The target was an endonuclease/exonuclease/phosphatase family protein from Geodermatophilaceae. Its binding site was a largely hydrophobic set of strands, bordered by helices and loops.

Target sequence: MALYTAKFPGSRSYEAEIDRAVDWIEAASGEGPVVLAGDFNSPITTTQKQYDQVARRLDNLGLVDVYRTARDLEHGEPPVEATYYHHRRRERGFHIDHIWLPADWADGAKVDVGDFDTWIAPGLSDHVPVTAHLDDSRFMATL

Starting minibinder, 63 residues: MKILISIGNLSKGKSGPLLFIERYKEGEPPPSPPIIFKTEEEALKNVKRKAKELGIKVNILKN

In silico complex, binder last:
């Protein structure tokens, strides 16, 4: 098991952090199942092509975006829910938070995305939660 | 048993979600909503502990 933390301020943090995470996955995947998750900040600060390239690298490593899998979205298809609302405006939604996990864990997974009125409108955050629910028996059989 | 994996938030006004992992029994209400930690350090300690318990490796991307 390994946990990656912290990035250096002032760098090209998104691209550099993703590159390091992919390198980590390539090195660590032989040691057990991996989860890569968090704020990818794409497409706000990166082009869609850059995010698609990251996604294809992760797919080649045997991971899937569990949200996109649960919504039957193919590469290039726009998401149907936002995870972030710029300046907390309802019309400024973007989907930038992702959970990448082993493809065999995603079968039958259910994903919830928090709504604007619960999380954004009251001022709790400018992001809403993204939550995946997985079957433990399949998960434990993998372990 | 079911496993919940969620990108949650720090306390009010904090940007950027943090990963949170919980195990719960099928048939019972799932943990709702993701736990709001006071600090990033607390959130990272929690996910590291849970990931170790479950035998998974986790990498968290943050802005």
């Amino acid at each position: 098991m390994a946990l990656y933390t912290a990035k250096f301020p002032g760098s090209r943090s998104y691209e550099a952090e993703i590159d390091r995470a992919v390198d980590w996955i390539e090195a660590a995947s032989g040691e057990g199942p991996v989860v890569l998750a968090g704020d990818f900040n794409s497409p706000i600060t990166t082009t869609q092509k850059q995010y698609d390239q990251v996604a294809r690298r992760l797919d080649n490593l045997g991971l899937v975006d569990v949200y996109r899998t649960a919504r039957d979205l193919e590469h290039g298809e726009p998401p149907v829910e936002a995870t972030y609302y710029h300046h907390r405006r309802r019309e400024r939604g973007f989907h930038i938070d992702h959970i990448w996990l082993p493809a065999d864990w995603a079968d039958g997974a259910k994903v919830d995305v928090g709504d604007f009125d619960t999380w954004i409108a009251p001022g709790l955050s400018d992001h809403v939660p993204v939550t995946a629910h997985l079957d433990d028996s399949r998960f434990m059989a993998t372990l | 048993m079911k496993i919940l994996i969620s990108i949650g938030n720090l306390s009010k006004g904090k940007s950027g979600p943090l990963l949170f992992i919980e195990r719960y029994k099928e048939g019972e209400p799932p943990p709702s909503p993701p736990i709001i930690f006071k600090t990033e350090e607390e959130a990272l300690k929690n996910v590291k502990r849970k990931a170790k318990e479950l035998g998974i490796k986790v990498n968290i991307l943050k802005n």

At the start, the binder's first strand formed backbone hydrogen bonds along target V130 to L134, and its third strand did so along target P33 to D39. All structures and effects described here came from computational prediction, and real binding may differ. Each trial was compared with the reference, meaning the best design up to that point.

## Trial 1: I56->R

Binder I56, in the loop before the third strand, rested against target P33, W105 and F139. Arginine was predicted to leave binding about the same, so the starting design remained the reference. The pose shifted, bringing R56 against target M1 and L143 and breaking the backbone bonds from binder K57 to target P33 and V35. New contacts elsewhere may have offset those losses.

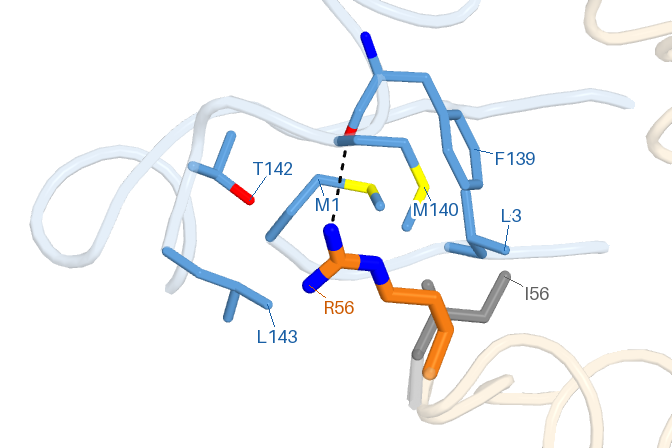
I56->R near target M1, F139 and L143, with the old binder laid onto the new pose, the old side chain gray, the new one orange and target residues blue. Each close-up shows one of several predicted models, with close polar atoms joined by dashes; the description keeps to bonds found in a majority of the models.

## Trial 2: L61->I

In the third strand, binder L61 touched target E17, I18, D39 and F40 and made backbone bonds to A37 and D39. Isoleucine was predicted to boost binding, and this design became the reference. I61 kept the backbone bonds and lay against target L36 and F40, although binder N63 lost its hydrogen bond to target Y14. A beta-branched side chain favors strand geometry, which may have helped here.

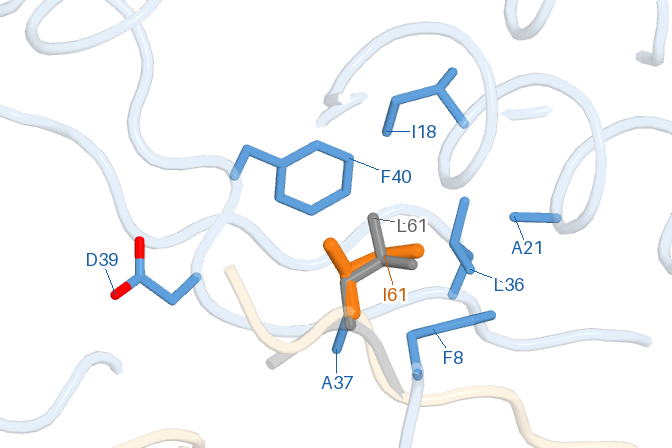
L61->I among target I18, L36, A37, D39 and F40.

## Trial 3: N9->H

Binder loop residue N9 made a backbone hydrogen bond to target S125 and touched H127. Predicted binding was essentially unchanged with histidine, and the mutation was not kept. H9 hydrogen-bonded to target H127 instead, plausibly an even trade of polar contacts.

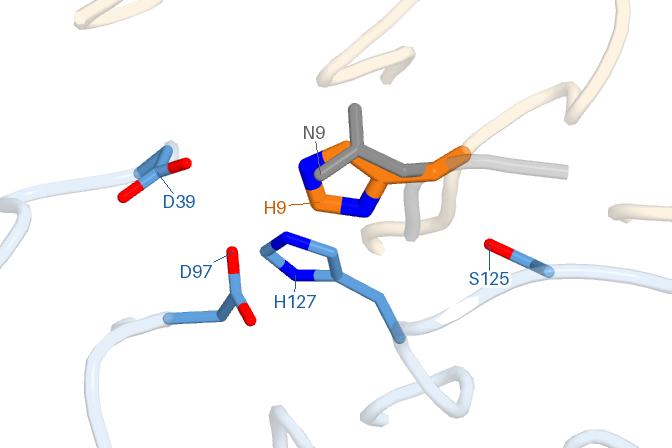
N9->H near target D97, S125 and H127.

## Trial 4: L4->Q

On the first strand, binder L4 lay across target T131 and H133. Glutamine was predicted to diminish binding sharply. Q4 still touched both residues, so the contacts did not explain the drop.

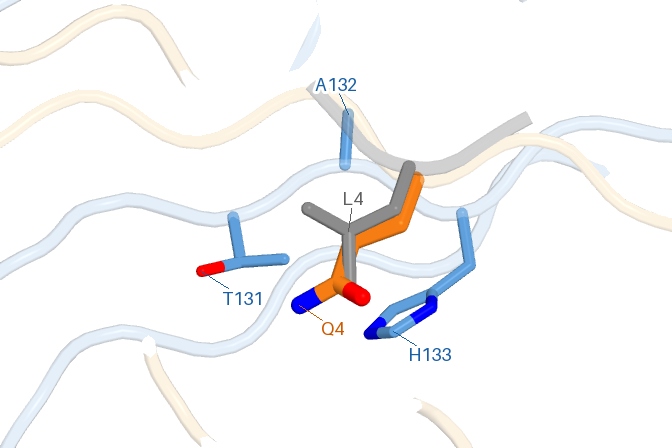
L4->Q beside target T131, A132 and H133.

## Trial 5: K2->Y

Binder K2, also on the first strand, touched target L134 and formed a salt bridge with D135. The prediction for tyrosine was diminished binding. Y2 leaned on target D135 but had no positive charge to pair with it, a likely cause of the decline.

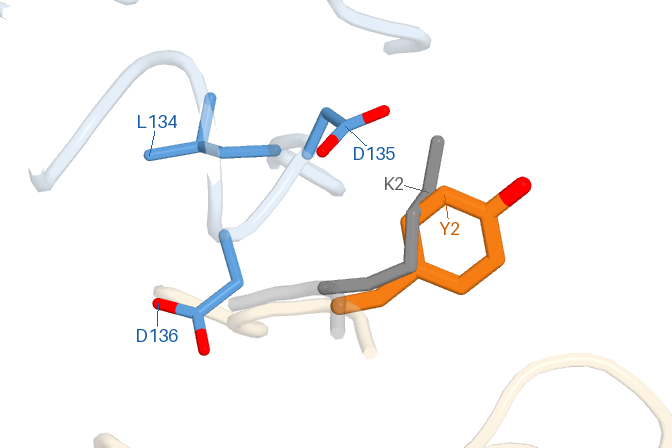
K2->Y beside target L134, D135 and D136.

## Trial 6: I61->N

Binder I61 sat against target L36 and F40, its backbone bonded to A37 and D39. Replacing it with asparagine was predicted to diminish binding. The pose moved, and N61 hydrogen-bonded to target Y4 and E17 while its backbone paired with T5 and K7. A small polar amide was probably a poor match for the hydrophobic patch that isoleucine had occupied.

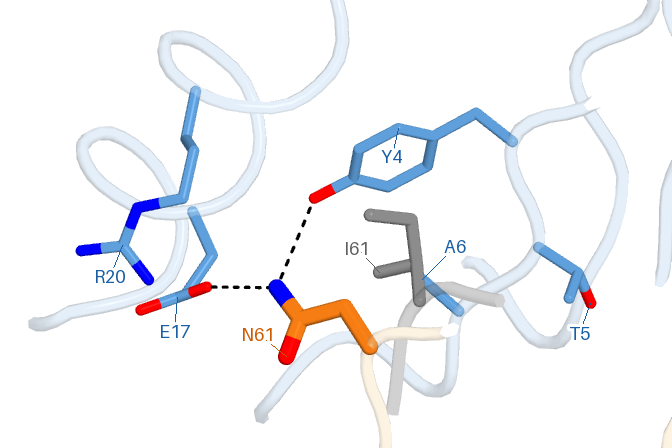
I61->N near target Y4, T5, A6 and E17, with the old binder laid onto the new pose.

## Trial 7: N9->H + K12->N + P34->Q + N59->V

In the binder's loops, N9 contacted target S125 and H127, K12 grazed target L124, and P34 met target P129. Binder N59, in the third strand, touched target W24 and L36. Together the mutations were predicted to boost binding, and all four were carried forward.

V59 kept the backbone bonds to target V35 and A37 and added Y4 and I25 to its target neighbors. Binder H9 touched target H127, while N12 and Q34 made only glancing contacts. A strand-favoring valine in hydrophobic surroundings was a plausible contributor, but it was never tested alone.

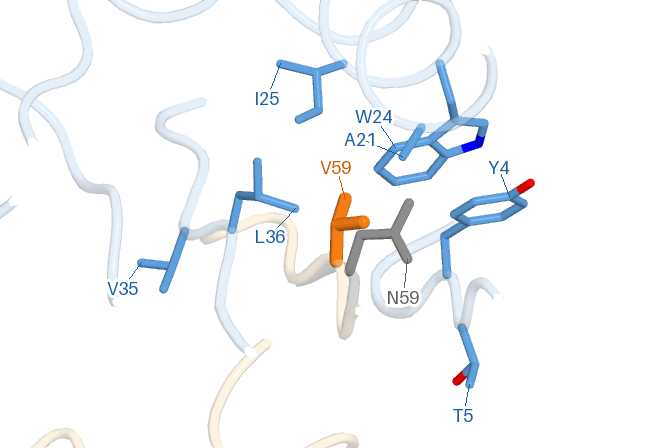
N59->V among target Y4, W24, I25 and L36.

## Trial 8: L4->E

Binder L4 still lay across target T131 and H133. Glutamate was predicted to boost binding, giving a new reference. E4 had the same partners, while contacts appeared between binder I3 and target L134 and between binder S32 and target W119, and binder H9 hydrogen-bonded to target D97. Those distant adjustments may have mattered. The local contacts did not explain why glutamate helped when glutamine, on an earlier reference, had hurt.

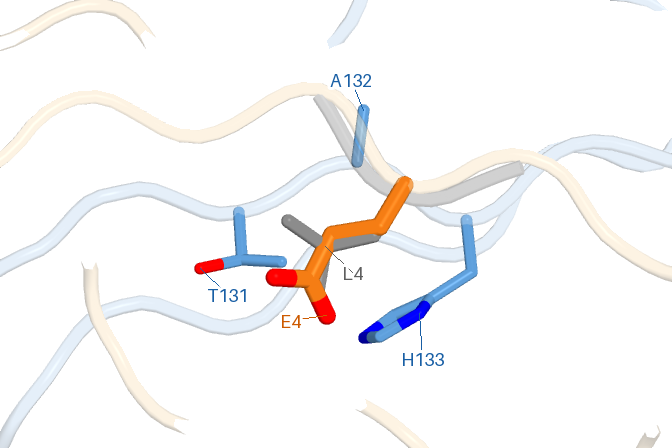
L4->E beside target T131, A132 and H133.

## Trial 9: S11->T

Binder loop residue S11 touched target L124. Adding a methyl group through threonine was predicted to diminish binding. T11 kept that contact, but binder I3, I5 and H9 lost their respective interactions with target L134, I99 and D97. The branched residue may have disturbed the loop and the strand preceding it.

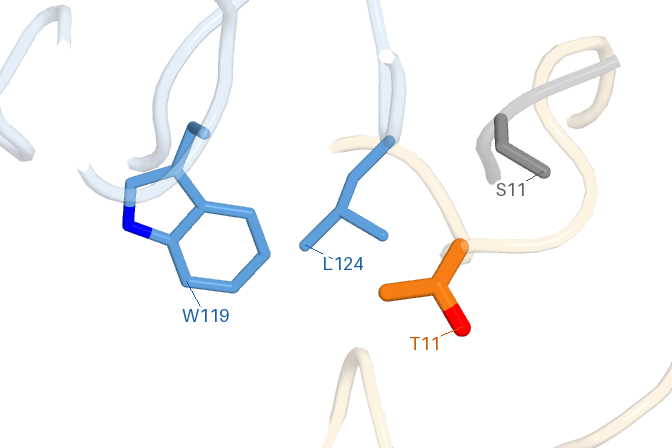
S11->T near target W119 and L124, with the old binder laid onto the new pose.

## Trial 10: E4->H

Binder E4 contacted target T131 and H133. With histidine, predicted binding held about level, and the reference kept glutamate. H4 touched only target T131, and some contacts elsewhere disappeared. The result suggested that a negative charge was not essential here.

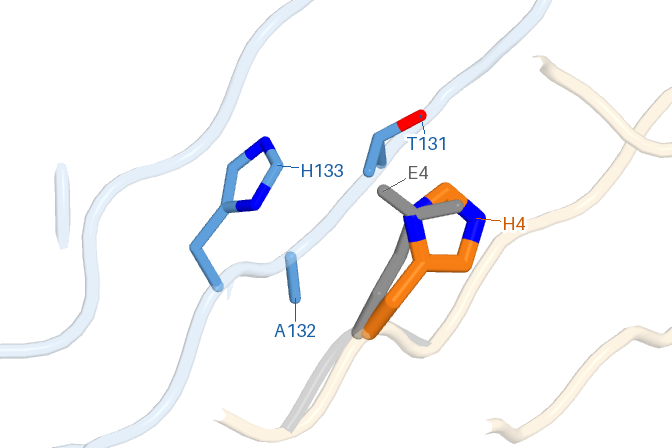
E4->H beside target T131, A132 and H133.

## Trial 11: K2->L + I3->L + P17->G + K48->H

Binder K2 formed the salt bridge with target D135, and its neighbor I3 touched target L134 and F139. Binder loop residue P17 lay on target G38 and D39, and K48 in the binder's helix met target L3. This combination was predicted to diminish binding greatly.

The salt bridge vanished, binder L3 did not reach target F139, and G17 only brushed the proline's former partners. H48 touched target A2 and L3. Lost charge pairing and a more flexible loop could both have contributed, though their effects could not be separated.

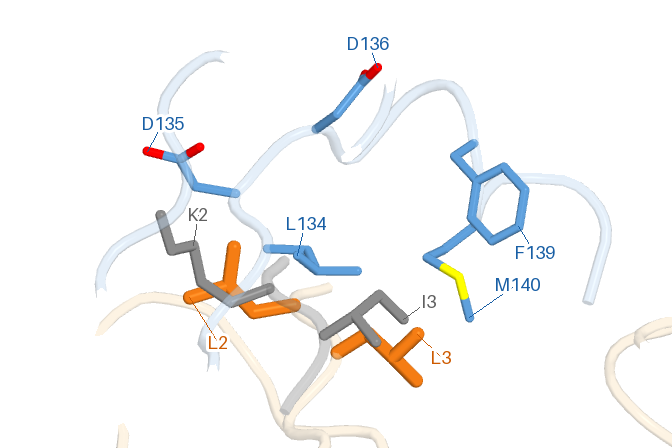
K2->L + I3->L near target L134, D135 and F139.

## Trial 12: A51->V

In the binder's helix, A51 was just within reach of target A2. Valine was predicted to diminish binding severely. V51 made fuller contact with that alanine, but the links from binder I3, H9 and S32 to target L134, D97 and W119 were lost. The extra bulk may have nudged the binder out of its fit.

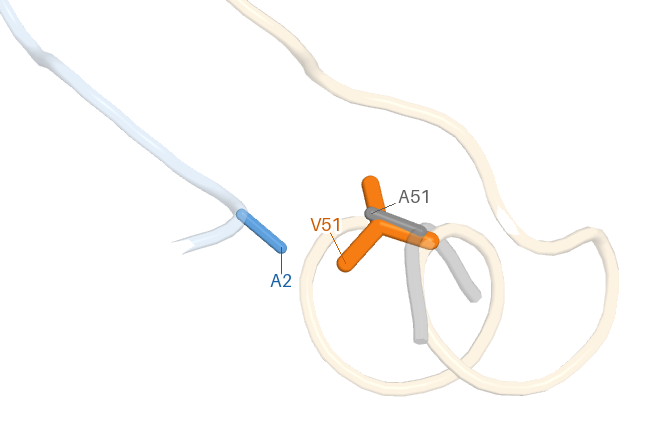
A51->V next to target A2.

## Trial 13: K2->W

Binder K2 was paired with the carboxylate of target D135. Strongly diminished binding was predicted for tryptophan. W2 lay against target H133 instead, and binder Y24 lost its hydrogen bond to that histidine. As with tyrosine and leucine, losing the salt bridge probably hurt, and the large ring may also have crowded its neighbors.

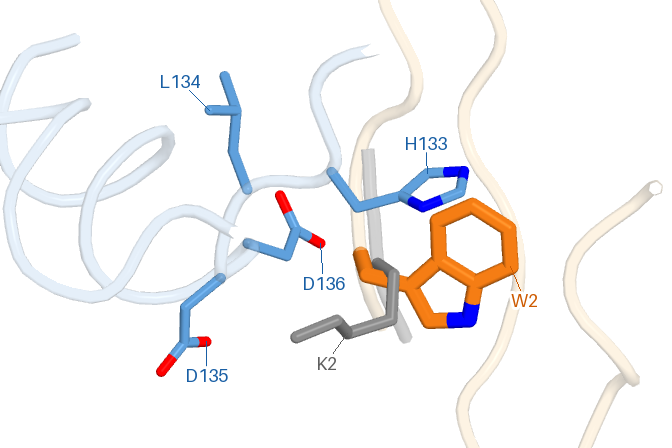
K2->W near target H133, L134 and D135.

## Trial 14: P17->R + L44->M + K48->R + L54->D

Binder P17 rested on target G38 and D39. In the binder's helix, L44 and K48 touched target L3, and L54 touched target F139. The set was predicted to diminish binding.

R17 gained a salt bridge to target D97 and a hydrogen bond to the backbone of V128, while binder H9 lost its bond to that aspartate. R48 still met target L3, but M44 scarcely did, and D54 left target F139. Weaker hydrophobic packing may have outweighed the new polar contacts, although no mutation was isolated.

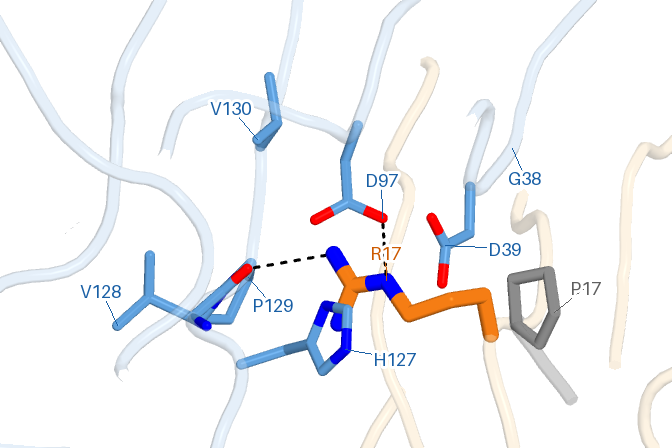
P17->R near target D39, D97, H127 and V128.

## Trial 15: H9->K + S32->K + Q34->P + I61->L

Binder H9 hydrogen-bonded to target D97, and binder loop residues S32 and Q34 both touched target W119. Binder I61 nestled among target I18, L36, A37, G38 and F40. These mutations were predicted to diminish binding by a wide margin.

K9 touched target H127 without bonding to D97, and neither K32 nor P34 held a lasting contact. L61 kept its backbone bonds but no longer packed against target A37. Leucine had fared worse than isoleucine here before, so it may have added to the losses in the loops.

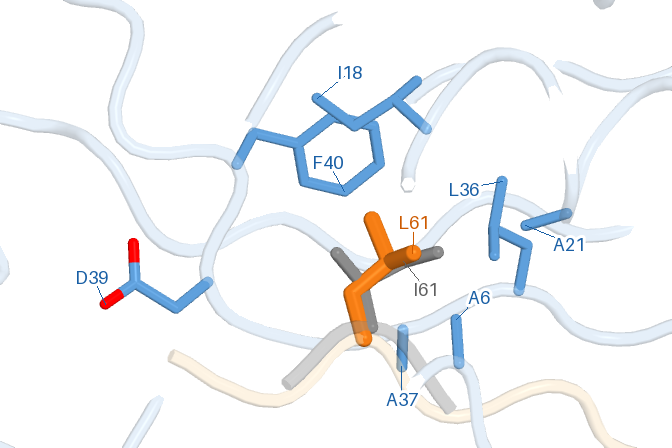
I61->L among target I18, L36, A37 and F40.

## Trial 16: Y24->S + K57->L + V58->I + I61->M

Binder Y24, in the second strand, hydrogen-bonded to target H133. In the third strand, binder K57 touched target W24, E31 and V34 and bonded to the backbone of target M1. Binder V58 met target L3, and I61 occupied the patch around target L36 and F40. The changes were predicted to diminish binding substantially.

S24 made no stable contact, and L57 lost the hydrogen bond to target M1 and the contact with W24. I58 kept the same partners, while M61 reached further, to target A6, F8 and A21. That wider reach did not rescue the set, perhaps because the lost hydrogen bonds mattered more.

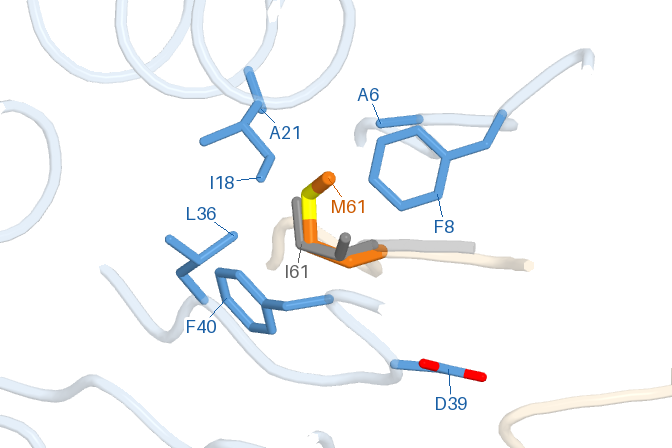
I61->M among target A6, F8, I18, A21, L36 and F40.

## Trial 17: Y24->R + Q34->L + L54->R + V58->P

Binder Y24, Q34 and L54 contacted target H133, W119 and F139, respectively, and binder V58 made backbone bonds with target A2 and Y4. Binding was predicted to diminish steeply. The variant could not be placed reliably on the target, so its contacts were unknown. Proline lacks a backbone amide hydrogen and could have broken the strand pairing, but the other mutations may have shared the blame.

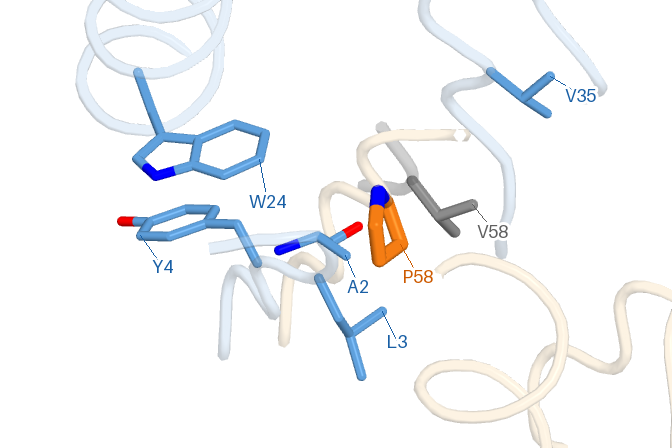
V58->P near target A2, L3 and Y4, with the variant laid onto the earlier design's pose.

## The final design and the target's preferences

The best design came from trial 8 and carried L4->E + N9->H + K12->N + P34->Q + N59->V + L61->I. These mutations were predicted to boost binding greatly over the start, and the interface was modelled with confidence.

Final sequence: MKIEISIGHLSNGKSGPLLFIERYKEGEPPPSPQIIFKTEEEALKNVKRKAKELGIKVVIIKN

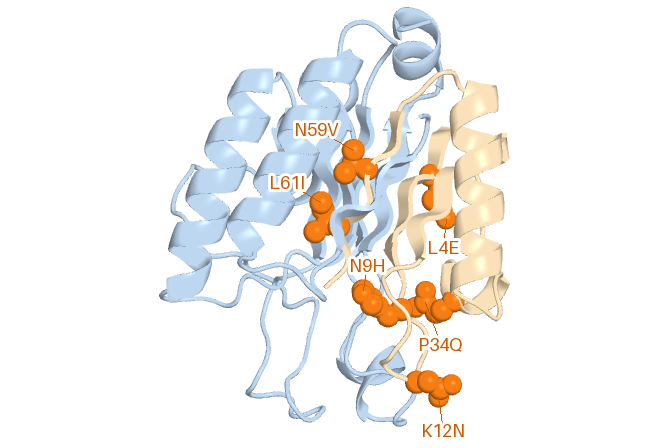
The final complex, with the target pale blue, the binder pale orange and side chains that differ from the start as orange spheres.

The predictions favored a binder anchored by two strands. Binder residues 1 to 7 paired with target V130 to D136, with I3, I5 and I7 supplying hydrophobic packing. Binder residues 57 to 62 ran between target A2 to F8 and P33 to D39. On that strand, isoleucine was preferred at 61, and valine at 59 belonged to a favorable combination.

Elsewhere on the binder, the predictions favored lysine at 2, opposite target D135, a small alanine at 51 and serine at 11. Position 4 accepted glutamate or histidine. The best model also held binder H9 against target D97, Y24 against target H133, S32 and Q34 against target W119, and L54 against target F139, though none showed a benefit in isolation.

The predictions argued against aromatics at binder position 2, glutamine at 4, added branching at 11 or 51, and asparagine at 61. With less certainty, since these came in combinations, they also disfavored a charge at 54 and proline within the paired third strand.